Q: What are we starting from?

The target is a bacterial bacteriocin-protection protein: MESIFFSSPEELRDWLEEHHATASECRVGIWKKETGKPTLSWSEAVDQALCYGWIDGRQSPIDDFSWSIRFTPRRPRSNWSQVNLRKIEKLTAQGLMRPAGIAVFEARDRDREEKPVWEFEAAQLARFQAEPRAWEWFSGQAPSYRKSAIHHVISAKREETRERRLDQLIADSLEGVRLKPFRRPGT

The starting design is a 65-residue minibinder: NAEFEQQKEMYEYVKEYYKELEKEFNKTKDSEEQELLEDDMEFAKEFIEESEEYIKEVEEKLKKQ

A: The binder has two helices. On the first, Met10, Tyr13 and Val14 gather around target Phe182, as do Phe43 and Phe47 from the second. Acidic binder residues pair with target Lys157, Arg158, Arg164 and Arg165, and other contacts reach target Trp42 and Val83. All structures and binding changes here are computed, not measured.

Q: What happens with binder Glu3 to Arg and Glu42 to Arg?

A: This candidate is predicted to bind much more weakly than the start. Glu3 hydrogen-bonds to target Ser144, and Glu42 forms a salt bridge with target Lys157. The mutant has no reliable placement, perhaps because it brings positive charge to an already basic surface.

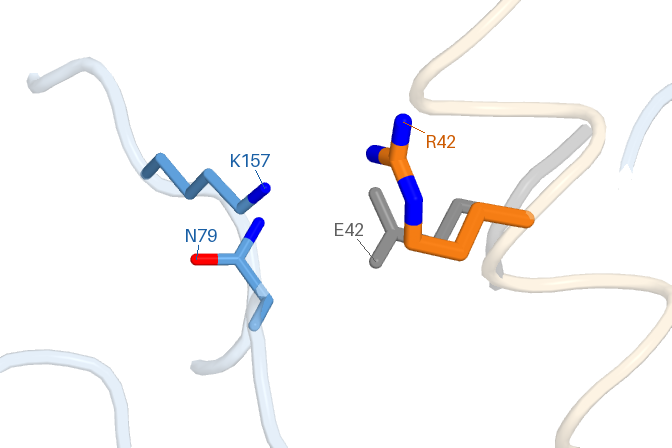
Binder Glu42 to Arg, overlaid near target Asn79 and Lys157, with the old side chain gray, the new orange and target residues blue. The close-ups each come from a single predicted structure, whose polar contacts are dashed; the discussion ignores those that don't recur across predictions.

Q: And binder Lys45 to Asn with Ile48 to Met?

A: Predicted binding is about the same, so the start stays. Both original residues rest against target Trp42. Asn45 only grazes it, Met48 has no lasting contact, and the binder shifts, suggesting that this patch is dispensable.

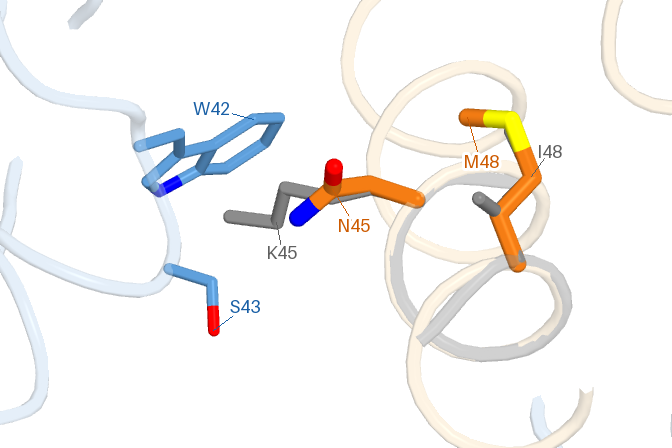
Binder Lys45 to Asn and Ile48 to Met, near target Trp42 and Ser43.

Q: What about binder Asp39 to Ser and Lys64 to Arg?

A: The pair is predicted to bind more tightly and becomes the best design so far. Asp39 only skims target Arg158, Thr161 and Arg165, whereas Ser39 hydrogen-bonds to Arg165, with a backbone bond as well. Binder Leu36 also gains contact with target Arg164. Neither residue at 64 engages the target, making serine the likelier contributor, though it is not tested alone.

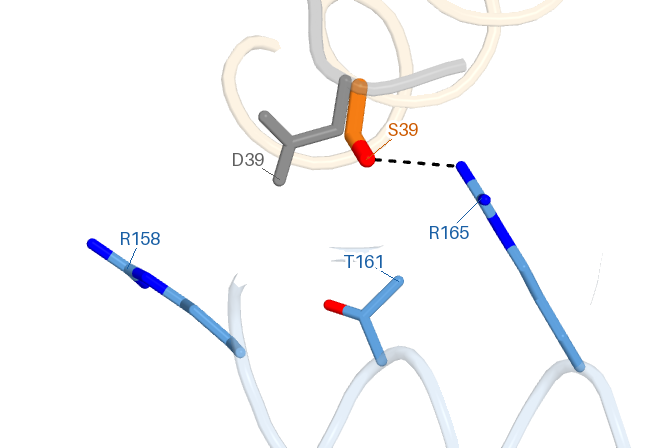
Binder Asp39 to Ser, near target Arg158, Thr161 and Arg165.

Q: Building on that, binder Glu16 to Met and Glu50 to Met?

A: Tighter binding is predicted, and both mutations carry forward. Position 16 lies against target Pro185 either way. Met50 gives up a salt bridge to target Arg86, keeps Val83 and reaches Trp118 and His151, rings that plausibly suit a flexible, nonpolar side chain. Binder Met10 and Phe47 gain target Ser148, while binder Tyr13 loses target Pro185 and binder Leu36 loses target Arg164.

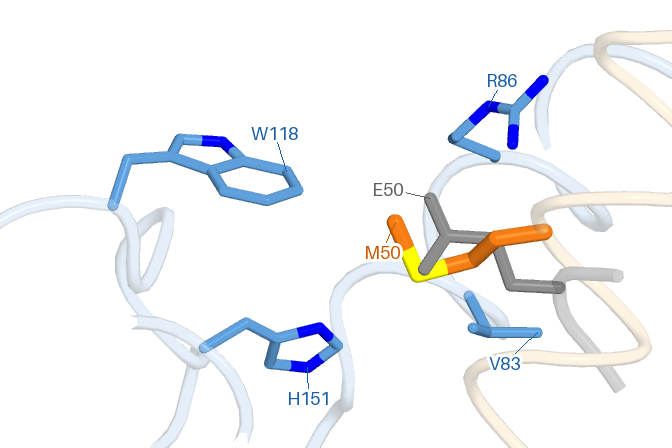
Binder Glu50 to Met, near target Val83, Arg86, Trp118 and His151.

Q: How about binder Met10 to Glu, Met50 to Gln and Glu53 to Val?

A: Against the best design so far, this is predicted to bind much more weakly. No trustworthy arrangement emerges. Met10 nestles among target Ser144, Tyr145, Ser148 and Phe182, where burying a charge is probably costly. Met50's packing and Glu53's salt bridge to target Lys90 are also at stake.

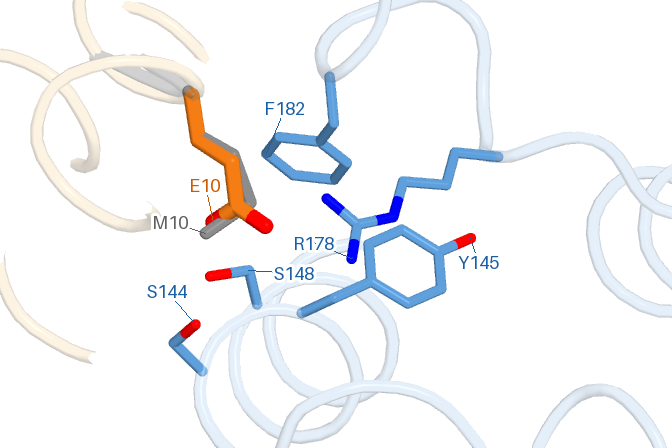
Binder Met10 to Glu, overlaid near target Tyr145, Ser148 and Phe182.

Q: Binder Glu22 to Asp and Glu57 to Thr?

A: Predicted binding hardly moves, and neither is kept. Position 22, by now out of contact, gains a salt bridge to target Arg58, while 57 loses those to target Arg86 and Lys90. Binder Tyr18 gains target Gln59, but binder Lys19 nears the like-charged target Lys32. These changes may cancel.

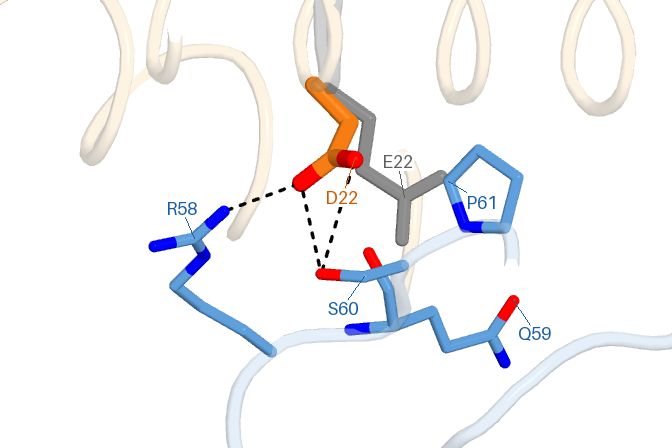
Binder Glu22 to Asp, near target Arg58 and Gln59.

Q: What do binder Phe43 to Ile and Glu46 to Lys do?

A: Much weaker binding is predicted, with no dependable pose. Phe43 fits against target His151, His152 and Phe182, and branched isoleucine may not replace its flat ring. Glu46 sits near target Glu114, so lysine might seem a better match, but any benefit is hidden in this pair.

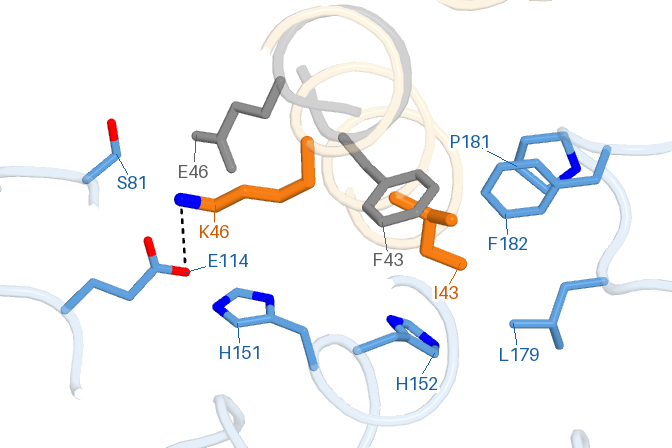
Binder Phe43 to Ile and Glu46 to Lys, near target Glu114, His151, His152 and Phe182.

Q: And binder Lys45 to Arg with Glu46 to Asn?

A: This candidate is also predicted to bind much more weakly, and its placement is uncertain. Lys45 touches target Trp42 and pairs with target Asp56. Arginine keeps that charge and asparagine should ease repulsion from target Glu114, so the contacts do not explain the result.

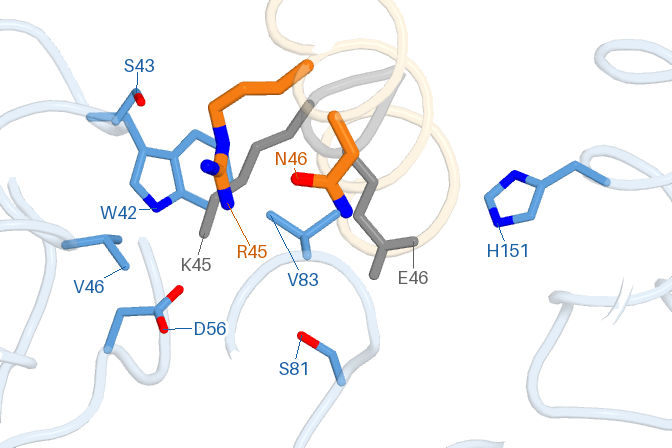
Binder Lys45 to Arg and Glu46 to Asn, near target Trp42, Asp56 and His151.

Q: What about binder Glu20 to Asp, Glu35 to Gln and Asp40 to Glu?

A: Though conservative, they are predicted to weaken binding greatly, leaving no convincing complex. Glu20 and Glu35 only brush the target here, but Asp40 bridges target Arg164 and Arg165. A longer side chain might misplace that charge.

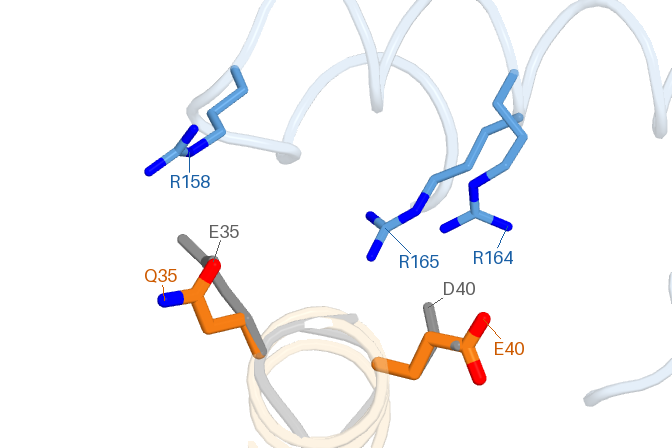
Binder Asp40 to Glu and Glu35 to Gln, overlaid near target Arg158, Arg164 and Arg165.

Q: Binder Glu35 to Phe and Phe43 to Leu?

A: The prediction is for much weaker binding, without a settled pose. Position 35 loses its charge near target Arg158. Leucine keeps 43 hydrophobic but, like isoleucine, lacks a ring to set against target His151, His152 and Phe182, which may matter.

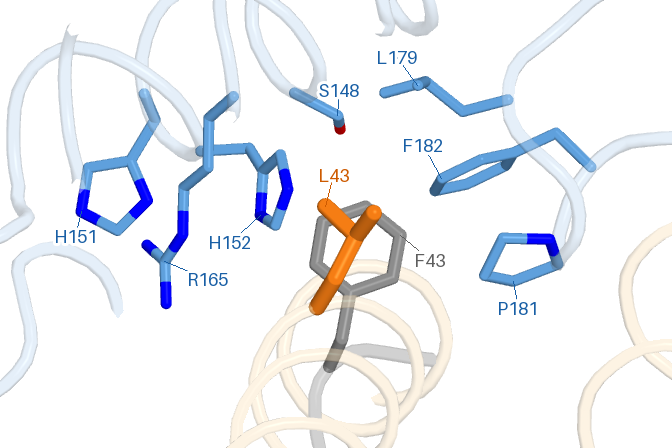
Binder Phe43 to Leu, near target His151, His152 and Phe182.

Q: How do binder Glu35 to Ile and Glu49 to Lys fare?

A: They are predicted to bind much more weakly and cannot be placed reliably. Glu35 only skirts target Arg158, and Glu49 target Trp42, Ser43 and Val83. Such faint contacts explain little, though lost negative charge could contribute.

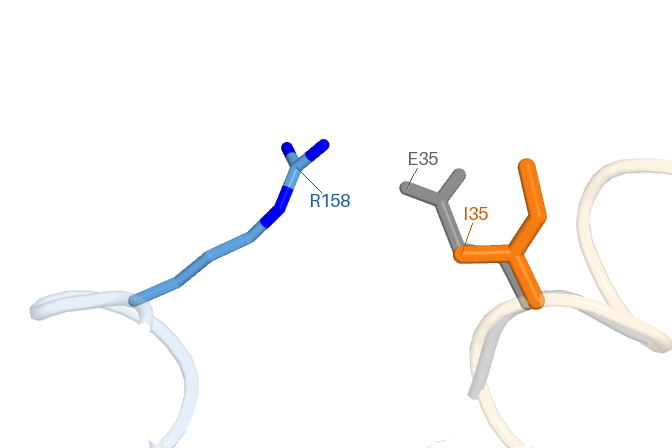
Binder Glu35 to Ile, overlaid near target Arg158.

Q: And binder Phe4 to Leu, Gln6 to Asp and Gln34 to Lys?

A: This candidate is predicted to bind more tightly, becoming the best design so far. Gln6 hydrogen-bonds to target Arg178; Asp6 makes that a salt bridge and also touches and hydrogen-bonds to target Ser144, which binder Gln7 lets go. Positions 4 and 34 stay off the interface, so the new charge pair is a plausible, unproven cause.

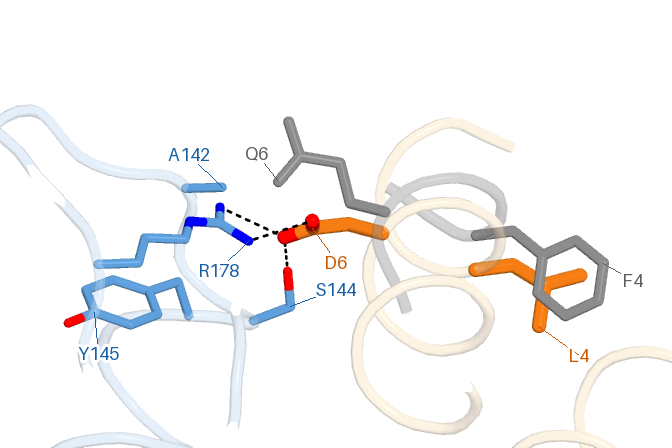
Binder Gln6 to Asp and Phe4 to Leu, near target Ser144 and Arg178.

Q: From there, binder Tyr17 to Pro, Glu46 to Asp and Phe47 to Met?

A: Binding is predicted to be much weaker, with no credible pose. Tyr17 leans on target Pro181, Glu46 now hydrogen-bonds to target His151, and Phe47 covers target Ser148 and Phe182. Proline may disrupt the helix, aspartate may fall short, and methionine removes a ring.

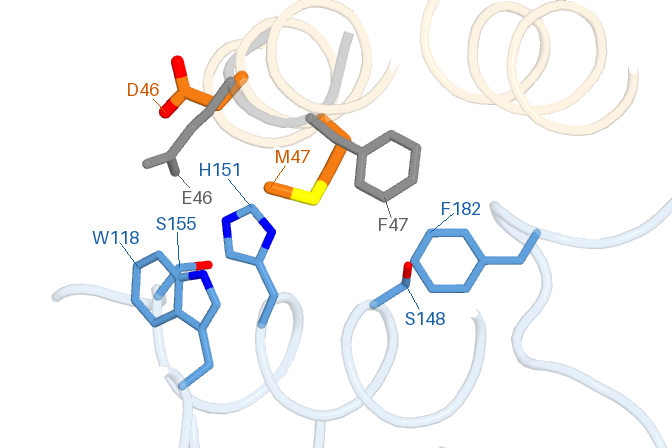
Binder Glu46 to Asp and Phe47 to Met, overlaid near target Ser148, His151 and Phe182.

Q: What about binder Asp6 to Trp and Phe47 to Ser?

A: This pair is predicted to bind much more weakly and finds no clear position. Tryptophan cannot form Asp6's salt bridge with target Arg178, and little serine probably leaves a gap beside target Phe182.

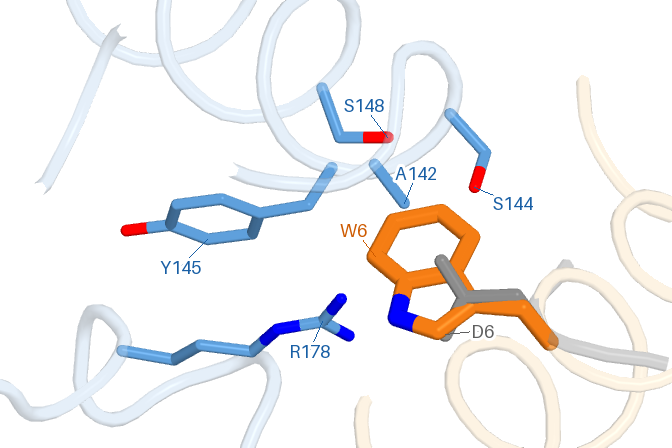
Binder Asp6 to Trp, overlaid near target Ser144 and Arg178.

Q: Binder Tyr13 to Glu, Leu36 to Asn and Phe43 to Arg?

A: A large predicted weakening follows, and the pose is unresolved. Leu36 only just reaches target Arg164, but Tyr13 lines target Phe182, Arg183 and Arg184, and Phe43 also meets Phe182. Swapping both rings for charges likely undoes that packing.

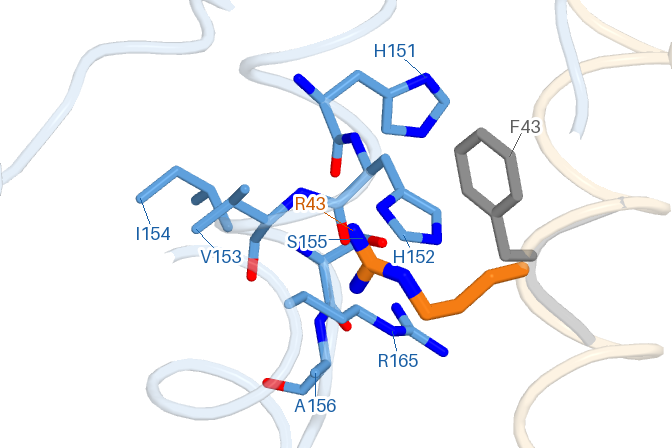
Binder Phe43 to Arg, overlaid near target His151, His152 and Arg165.

Q: And binder Glu24 to Lys with Lys63 to Ala?

A: Predicted binding is essentially unchanged, and neither is adopted. Both original residues lie off the interface. Ala63 stays clear, while Lys24 approaches target Lys180, a like-charge encounter that seems tolerated.

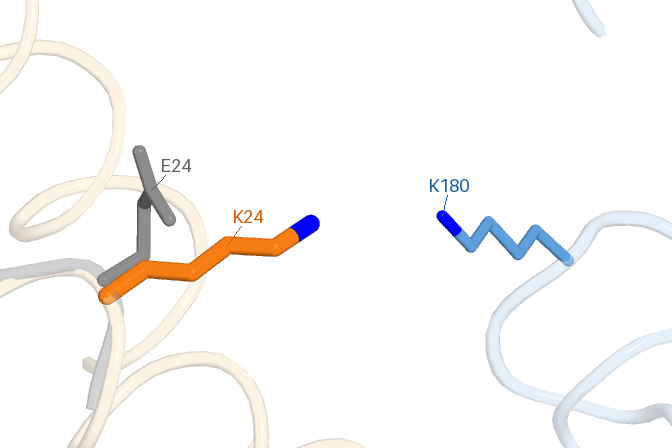
Binder Glu24 to Lys, near target Lys180.

Q: How about binder Tyr13 to Phe, Tyr17 to Phe and Glu35 to Lys?

A: Together they are predicted to bind much more weakly. Both rings keep their partners, and Phe17 adds target Lys180. However, Lys35 loses the salt bridge Glu35 now makes with target Arg158, and binder Asp6 loses its packing against target Ser144. The lost bridge or the missing hydroxyls could be responsible.

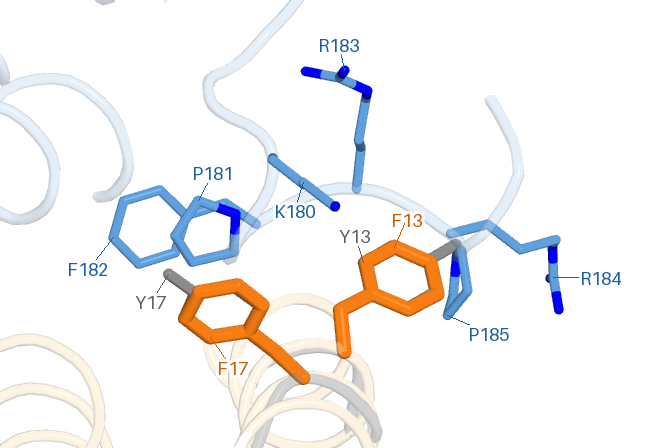
Binder Tyr13 to Phe and Tyr17 to Phe, near target Lys180 through Pro185.

Q: And binder Glu35 to Lys with Ser39 to Glu?

A: This is predicted to bind about as tightly as the best design so far, which stays. Lys35 faces target Arg158 with like charge. Glu39, however, forms salt bridges with target Arg158 and Arg164, hydrogen-bonds to target Thr161 and keeps the backbone bond to target Arg165. It may compensate for the acid lost at 35.

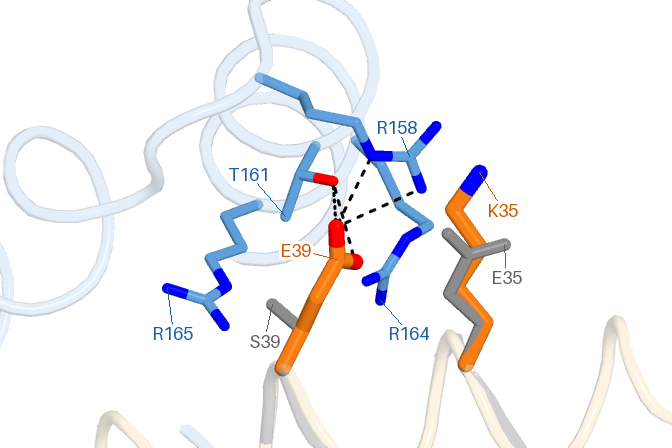
Binder Ser39 to Glu and Glu35 to Lys, near target Arg158, Thr161, Arg164 and Arg165.

Q: Which design comes out best overall?

A: The one with Leu4, Asp6, Met16, Lys34, Ser39, Met50 and Arg64. It is predicted to bind much more tightly than the start, with a confidently modelled interface that no longer includes target Trp42.

Its sequence is: NAELEDQKEMYEYVKMYYKELEKEFNKTKDSEEKELLESDMEFAKEFIEMSEEYIKEVEEKLKRQ

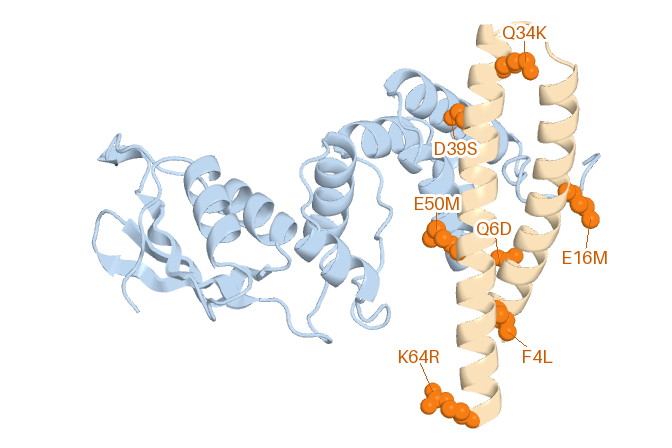
The final complex, with the target pale blue, the binder pale orange and side chains that differ from the start as orange spheres.

Q: What does this target want from a binder?

A: The predictions favor a hydrophobic core around target Phe182, made of binder Met10, Val14 and aromatic rings at 13, 43 and 47. Binder Tyr17 and Met16 cover target Pro181 and Pro185, while binder Met50 and the hydrogen-bonding Glu46 meet target His151.

Around that core, they favor acids facing basic target residues: binder Asp6 with Arg178, Glu35 with Arg158, Asp40 with Arg165, Glu42 with Lys157 and Glu57 with Lys115. Binder position 39 suits a hydrogen-bonding partner for target Arg165.

They disfavor charges in the core, replacing the rings at 43 and 47, proline within a helix, and removing interface acids without a nearby substitute. Because every candidate combines mutations, these single-position preferences remain inferences.